A phenylalanine sits at the heart of this helical site on an Actinomycetes DNA-directed RNA polymerase sigma-70 factor, among other hydrophobic side chains and several acidic ones. The binder is a 125-residue nanobody. All structures and binding effects here are computed predictions, with no experimental measurements behind them.

Target sequence: MSEQDAACIERSRRDPEAFAEVFRRYAPDLTRYVTRRLGRDAADDVVAETFLAAFRQRDRYDPARPSARPWLYGIATNQMGRHVRAEVRQLRVLERTGTDQVTAPFTDRSDDRVSAQASGRSLAGALAALPKGHRDALLLIAWADLNYEETAQALGVRLGTVRSRVSHAAPRTRQEQSDNGGGHP

Starting nanobody: DVQLVESGGGLVQPGGSLRLSCAASGRISDLKAYGWFRQAPGKAREFVVAIGGDGSTEDAVSLEGRFTISRDNAKNTVYLQINSLRPEDTAVYYCASSFFRSLRGRPRGILYPYWGQGTLVTVSS

This is the structural model for those sequences.
């Protein structure tokens, strides 16, 4: 039987072990996301620090919010900001190897892996050129599967800011990957 | 789901040795690190030893190396070897598991989302 995140977090204020349910729900996906952004070496530190910070802050969780997902990804985004060198290194790894995952989730076609390797170099450059807030918004949607509203909550910005950042960033990253000139707004 | 089942607890003499087992079953493919914790009567639960998905190990410095963890990949089982048992080692011993490849330097129970029921070790004088 599943329990809403808000209820688990509230109970964890009296019984700390109850927080484990939130961990079990979100740690696998959060680890995968942070690993894509920072590489394996930094990801364990960031994710562990995220859950420790979330646990220490649990009495400040908004009980009107049924899902802890945007809250946890917001804390993780802050923790990742302390790992700028790992993020830069991970973008350089993507540039060298072409193992960029941003377009693979979007296209999901078998021949896209060869094209993704070639366009991975230009995508890594496009991601590196984005302001951090634009890159965070784009990758929360593309790699963490947050919707626009959840992304706005995670980043502490208005929904319109998320829409603007993604609209600016997404055409640049798609254009860098595509050689067909599929020409869309 | 995940299930961790400890076994091997019992009554032992001081100076003796004991080997505990933790069999993992269910949806365990994402579980990387395993650890042992213990809780003596009236005391807080404390870290004993852990093994990461990368094979690294860490033990509590206060236990002076008397506790060794190992893993049998084929059986999805981790072991706790306890040597030179002392009466203060009397506790319920818990197996725990986590998604991280390594929790070295951060042996915090809150970072382990899965726990067994525990097995009692009693060291009598």
């Amino acid at each position: 039987m599943s329990e809403q995140d808000a209820a688990c977090i509230e109970r964890s204020r009296r019984d700390p072990e109850a927080f484990a349910e939130v961990f079990r729900r979100y740690a696998p996906d959060l680890t995968r996301y942070v690993t894509r952004r920072l590489g394996r070496d930094a990801a364990d530190d960031v994710v562990a620090e995220t859950f420790l910070a979330a646990f220490r802050q649990r009495d400040r969780y908004d009980p009107a919010r049924p899902s802890a997902r945007p809250w946890l990804y917001g804390i993780a985004t802050n923790q990742m900001g302390r790992h700028v060198r790992a993020e830069v290194r991970q973008l350089r790894v993507l540039e060298r190897t072409g193992t960029d995952q941003v377009t693979a989730p979007f296209t999901d076609r078998s021949d896209d892996r060869v094209s993704a390797q070639a366009s991975g170099r230009s995508l890594a450059g496009a991601l590196a050129a984005l302001p951090k807030g634009h890159r965070d918004a784009l990758l929360l949607i593309a790699w963490a599967d947050l919707n626009y509203e959840e992304t706005a909550q995670a980043l502490g910005v208005r929904l319109g800011t998320v829409r603007s950042r993604v609209s600016h960033a997404a055409p640049r990253t798609r254009q860098e990957q595509s050689d067909n000139g599929g020409g869309h707004p | 789901d995940v299930q961790l089942v400890e076994s091997g607890g019992g009554l032992v003499q001081p100076g003796g040795s004991l080997r505990l087992s933790c069999a993992a079953s269910g949806r365990i493919s994402d579980l990387k690190a395993y650890g042992w914790f213990r809780q003596a009567p009236g005391k807080a639960r404390e870290f004993v030893v852990a093994i990461g998905g990368d094979g690294s190990t860490e033990d509590a410095v206060s236990l002076e190396g008397r506790f060794t963890i190992s893993r049998d990949n084929a059986k999805n089982t981790v072991y706790l070897q306890i040597n030179s048992l002392r009466p203060e080692d009397t506790a319920v011993y818990y197996c725990a598991s986590s998604f991280f490849r390594s929790l070295r330097g951060r042996p915090r129970g809150i970072l382990y989302p899965y726990w067994g029921q525990g097995t009692l070790v009693t060291v009598s004088s």

Numbering runs sequentially along each chain, not by an antibody scheme. At the start, the binder's CDR3 loop surrounds that phenylalanine, target Phe23, with Phe99, Phe100, Leu111 and Pro113. Binder framework residue Arg45 forms a salt bridge with target Glu17. All mutations are in the binder, and in CDR3 unless noted.

## Mutant 1

S98N/R106N/L111N/Y114N is predicted to make a far worse interface than the starting design. Ser98 only grazes the target, but the other mutations remove Arg106's salt bridge to target Asp45, Leu111's packing against target Phe23, Ala48 and Leu52, and Tyr114's contact with target Arg24. Polar asparagine probably suits the hydrophobic patch poorly, though no reliable pose emerges to show it.

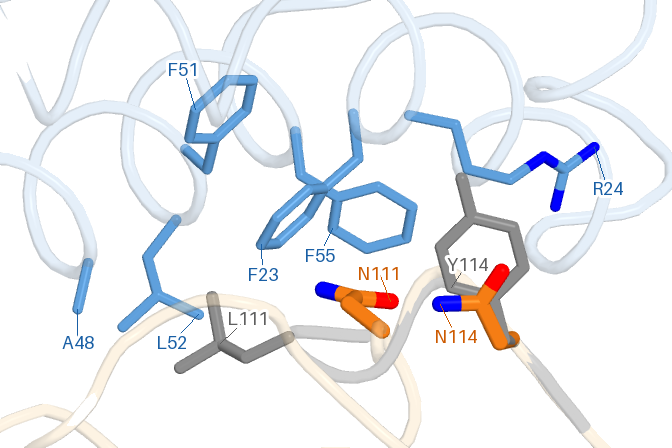
L111N/Y114N overlaid on the earlier pose near target Phe23, Arg24 and Leu52, with old side chains gray, new ones orange and target residues blue. Only one of the repeated predictions is pictured each time, with dashes for its possible hydrogen bonds; a bond that most other predictions lack is treated as absent in the text.

## Mutant 2

In predicted binding, F100W/R106A/P113K/Y114D falls far short of the start. Binder Phe100 normally lies against target Phe23, Asp44, Val47 and Ala48, where tryptophan may be too large. Lysine at 113 would also bring positive charge near target Arg24. The complex is too uncertain to check either idea.

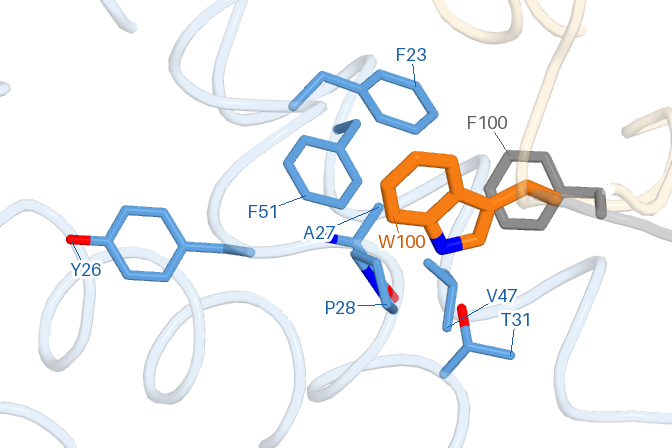
F100W overlaid on the earlier pose, near target Phe23, Val47 and Phe51.

## Mutant 3

The complex with R101P/R106N is likely far looser than the starting one. Binder Arg101 makes a backbone hydrogen bond to target Asp44, which rigid proline could disrupt, and neutral Asn106 cannot keep the salt bridge to target Asp45. With no dependable pose, the cause stays open.

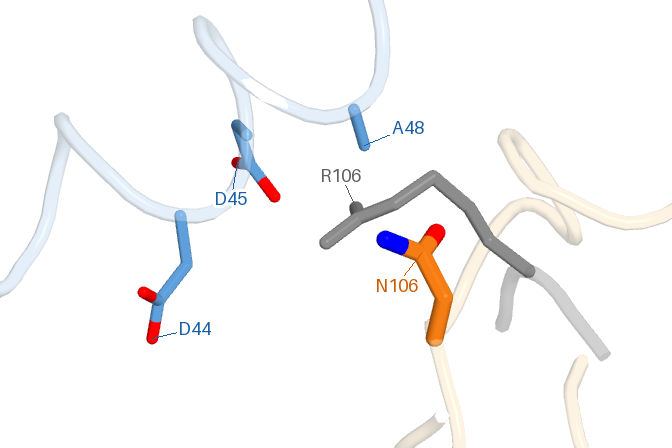
R106N beside target Asp44, Asp45 and Ala48.

## Mutant 4

The modelled grip of F100L/P113F is far looser than before. Both original residues touch target Phe23, and Pro113 also makes a backbone hydrogen bond to target Arg24. A bulky ring at 113 may crowd that spot, but the new contacts cannot be read reliably.

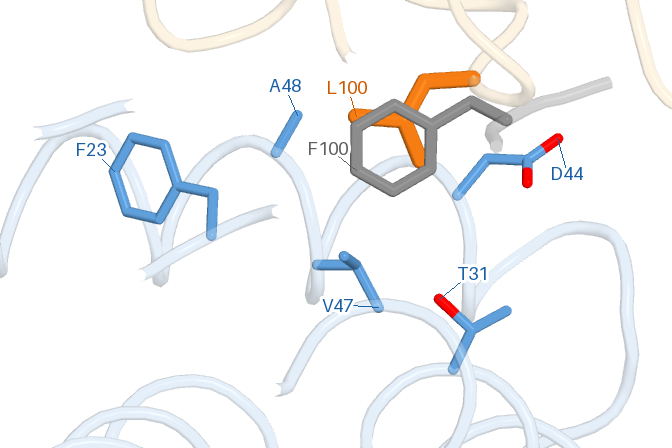
F100L among target Phe23, Asp44, Val47 and Ala48.

## Mutant 5

For R101N/L111Y/P113Y/Y114Q, predicted binding is sharply down. Two large tyrosines replace compact residues that rest on target Phe23, and the ring lying against target Arg24 is removed. Crowding is plausible, although the mutant has no trustworthy placement.

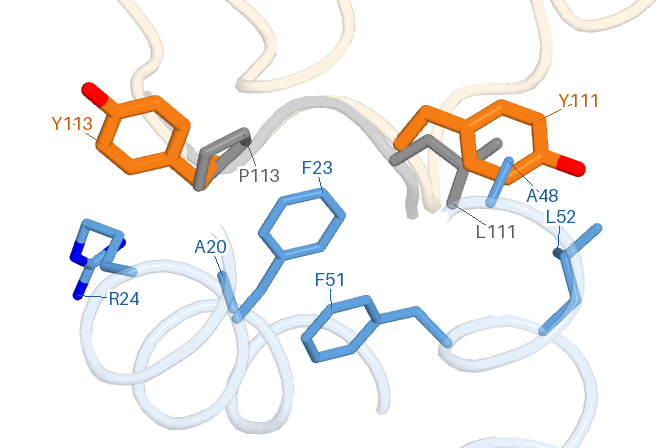
L111Y/P113Y overlaid on the earlier pose, near target Phe23, Arg24 and Leu52.

## Mutant 6

The computed interface of R106L/L111R is far worse than that of the start. The charge that pairs with target Asp45 disappears, while a new one replaces the leucine facing target Phe23, Ala48 and Leu52. Burying arginine there would probably be costly, but no clear pose is found.

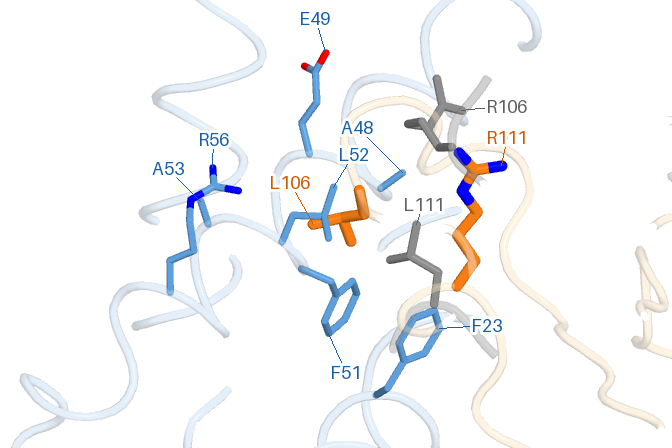
R106L/L111R overlaid on the earlier pose, near target Phe23, Ala48 and Leu52.

## Mutant 7

S98N/R101Y/I110T/L111M is predicted to underperform the start by a wide margin. Binder Ile110 covers target Phe19 and Phe55, and smaller, polar threonine would offer those rings less hydrophobic surface. Four mutations and an unresolved pose prevent assigning blame. The start remains the best design so far.

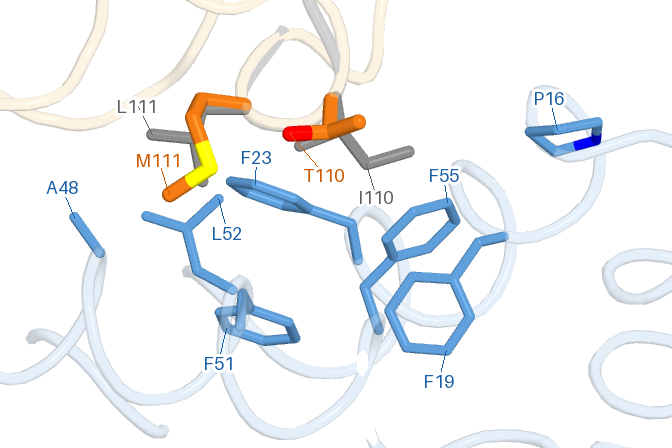
I110T/L111M overlaid on the earlier pose, near target Phe19, Phe23 and Phe55.

## Mutant 8

With F100I/P113G, the complex is predicted to be tighter than with the start. Ile100 reaches the same target residues as phenylalanine: Phe23, Asp44, Val47 and Ala48. Gly113 gives up proline's packing but keeps the backbone hydrogen bond to target Arg24. Binder Ile110 now also meets target Leu52, and binder Arg108 no longer sits close to the like-charged target Arg56. The smaller residues may let the loop settle better. Both mutations are carried forward.

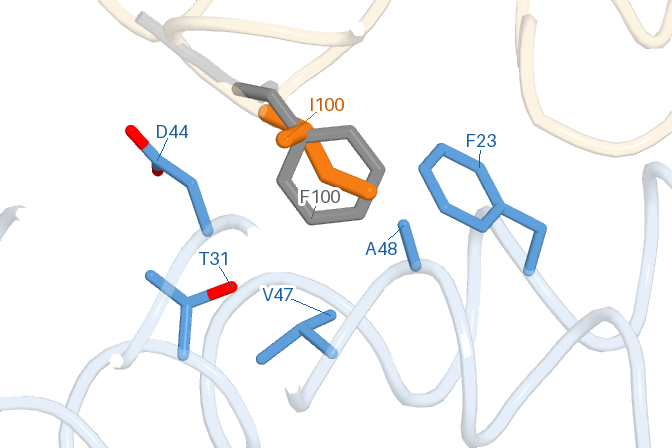
F100I among target Phe23, Asp44, Val47 and Ala48.

## Mutant 9

G53S/F99L/R101L/G105Y is expected to grip more tightly than mutant 8. Where glycine has no lasting contact, Tyr105 lies across target Ala48, Glu49 and Leu52 and hydrogen bonds to Glu49. Leu101 trades the salt bridges that arginine makes in mutant 8, to target Asp41 and Asp44, for a backbone hydrogen bond to Asp44, and removes a positive charge near target Arg40. Leu99 keeps target Phe23 and Pro28 but loses Arg24, while position 53, in CDR2, stays off the interface.

At target Asp45, binder Ser102 gains a hydrogen bond and binder Arg106 loses its salt bridge. The tyrosine plausibly offsets the losses, though its effect is not isolated. All four mutations are kept.

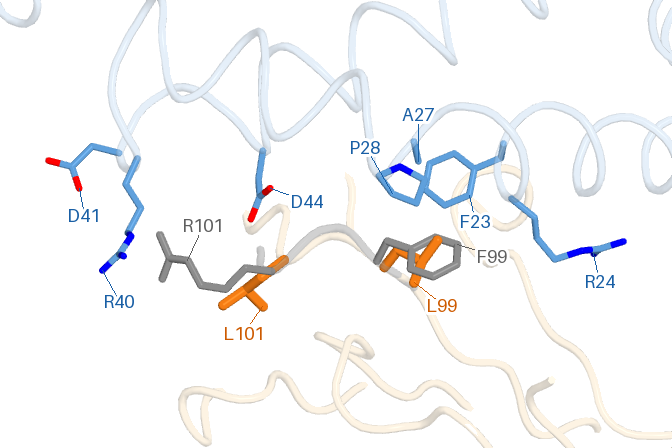
F99L/R101L near target Phe23, Pro28, Arg40 and Asp44.

## Mutant 10

For Y105D/R108S, computed binding is well down from mutant 9. Asp105 only brushes target Leu52, losing the ring's packing and its hydrogen bond to target Glu49, and its charge may suit this acidic neighbourhood poorly. Ser108 touches target Phe55 in place of Leu52.

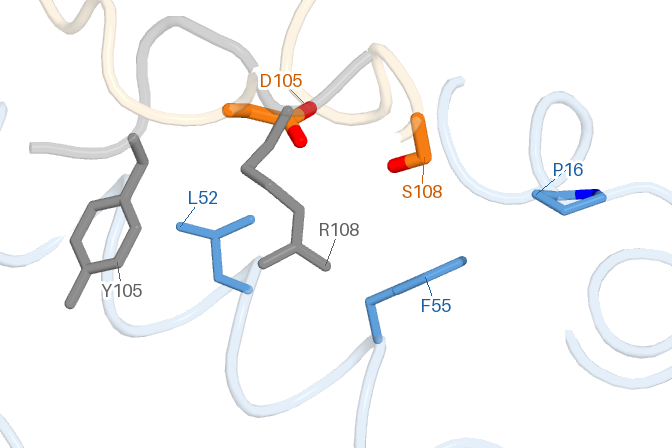
Y105D/R108S near target Pro16, Leu52 and Phe55, with the old binder overlaid on the new pose.

## Mutant 11

L31I/L103V has a better predicted interface than mutant 9. Position 31, in CDR1, makes no persistent contact before or after, and Val103 loses leucine's faint touch on target Asp45. Nearby, binder Leu99 gains target Ala27, binder Ile100 exchanges target Asp44 for Val47, and binder Ser102 swaps its hydrogen bond with target Asp45 for a backbone one with Asp44. Direct contacts do not explain the gain, which may reflect a shift in the loop. This becomes the best design so far.

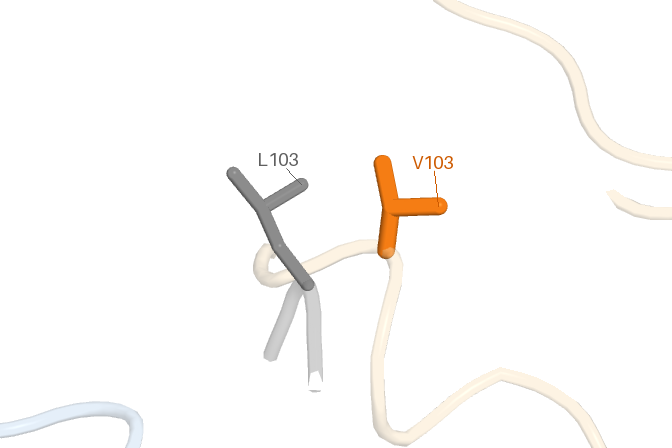
L103V, with no target residue near enough to draw.

## Mutant 12

Modelled binding for I100M/L101Y/R104H/L111F trails the best design so far by a long way. Arg104 has no stable contact to lose, but Ile100 and Leu111 both rest on target Phe23 and Ala48. Longer or bulkier replacements may not fit, though no credible pose confirms this.

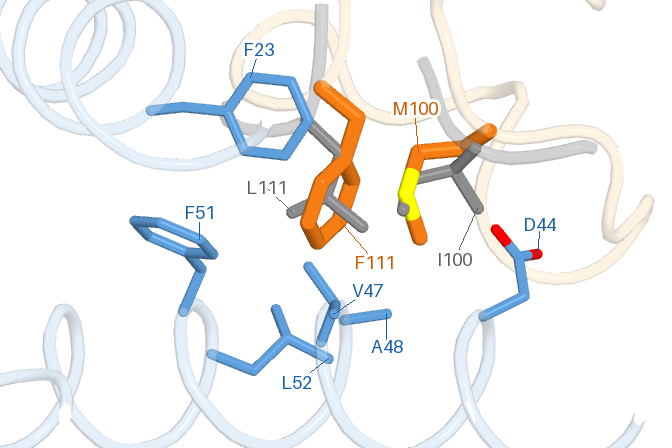
I100M/L111F near target Phe23, Val47, Ala48 and Leu52.

## Mutant 13

The I100L/L101K/R108I/L111M complex is predicted to be far looser than that of mutant 11. Leu100 keeps isoleucine's partners, and Lys101 keeps the backbone bond to target Asp44. However, Ile108 loses target Leu52, and Met111 trades it for target Phe51. Binder Tyr105 also loses target Asp45, Ala48 and its hydrogen bond to Glu49. Uncovering Leu52 and unsettling the tyrosine may both contribute.

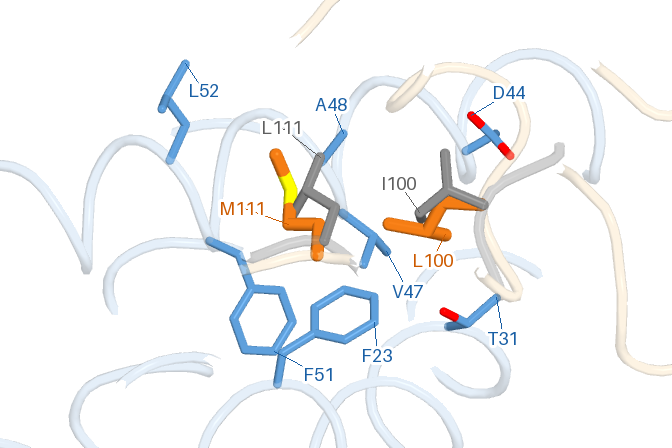
I100L/L111M near target Phe23, Ala48, Phe51 and Leu52.

## Mutant 14

The expected grip of Y34M/R108S is looser than that of mutant 11. Position 34, in CDR1, has no regular target contact with either residue. Short Ser108 scarcely reaches target Leu52, where arginine's long side chain packs. That loss may matter, although an indirect effect of Y34M is also possible.

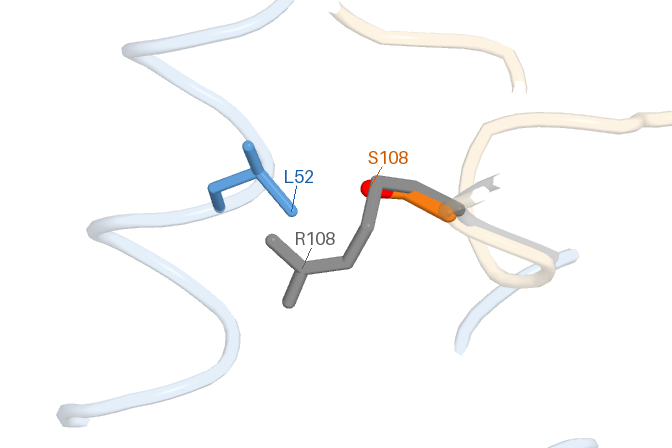
R108S beside target Leu52.

## Mutant 15

For D30I/R108S, predicted binding is steeply down from mutant 11. Ser108 again only skims target Leu52, and binder Ser102 trades its backbone bond with target Asp44 for a hydrogen bond with Asp45. Position 30, in CDR1, stays off the interface. The larger drop than in mutant 14 suggests that the CDR1 mutations matter too, in ways direct contacts do not explain.

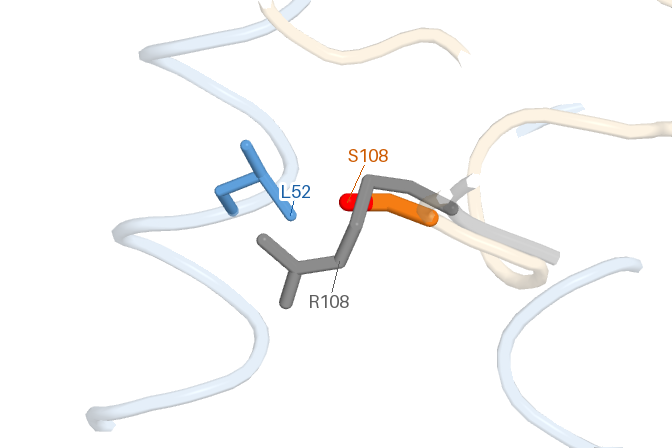
R108S next to target Leu52.

## What the target wants

The best design overall is mutant 11, which carries L31I/G53S/F99L/F100I/R101L/L103V/G105Y/P113G. Its interface is confidently modelled, and it is predicted to bind far better than the start.

Final nanobody: DVQLVESGGGLVQPGGSLRLSCAASGRISDIKAYGWFRQAPGKAREFVVAIGSDGSTEDAVSLEGRFTISRDNAKNTVYLQINSLRPEDTAVYYCASSLILSVRYRPRGILYGYWGQGTLVTVSS

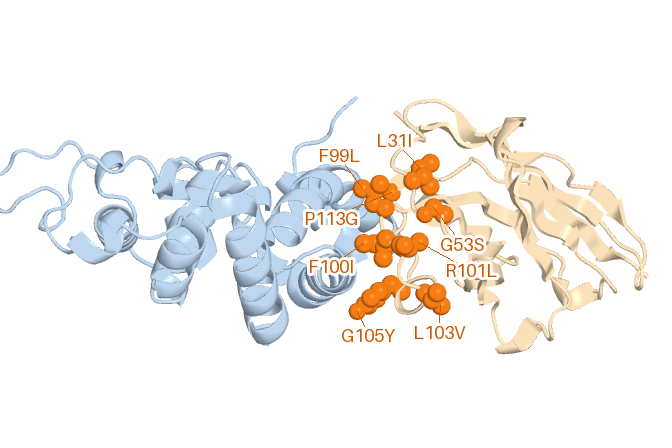
The final complex, with the target pale blue, the binder pale orange and side chains that differ from the start as orange spheres.

The predictions favor aliphatic CDR3 side chains on the hydrophobic patch: Ile100 and Leu111 on target Phe23 and Ala48, Ile110 on target Phe19, Leu52 and Phe55, and Leu99 on target Ala27 and Pro28. Around these, they favor Tyr105 packing on and hydrogen bonding to target Glu49, a long Arg108 over target Leu52, and a small residue at 113. Backbone hydrogen bonds from binder positions 101 and 102 to target Asp44, binder Tyr114 on target Arg24, and the framework salt bridge to target Glu17 complete the interface.

They disfavor designs that replace binder Leu111, enlarge position 113, shorten Arg108 or put an acid at 105. Every mutant combines several mutations, so each of these preferences is an inference.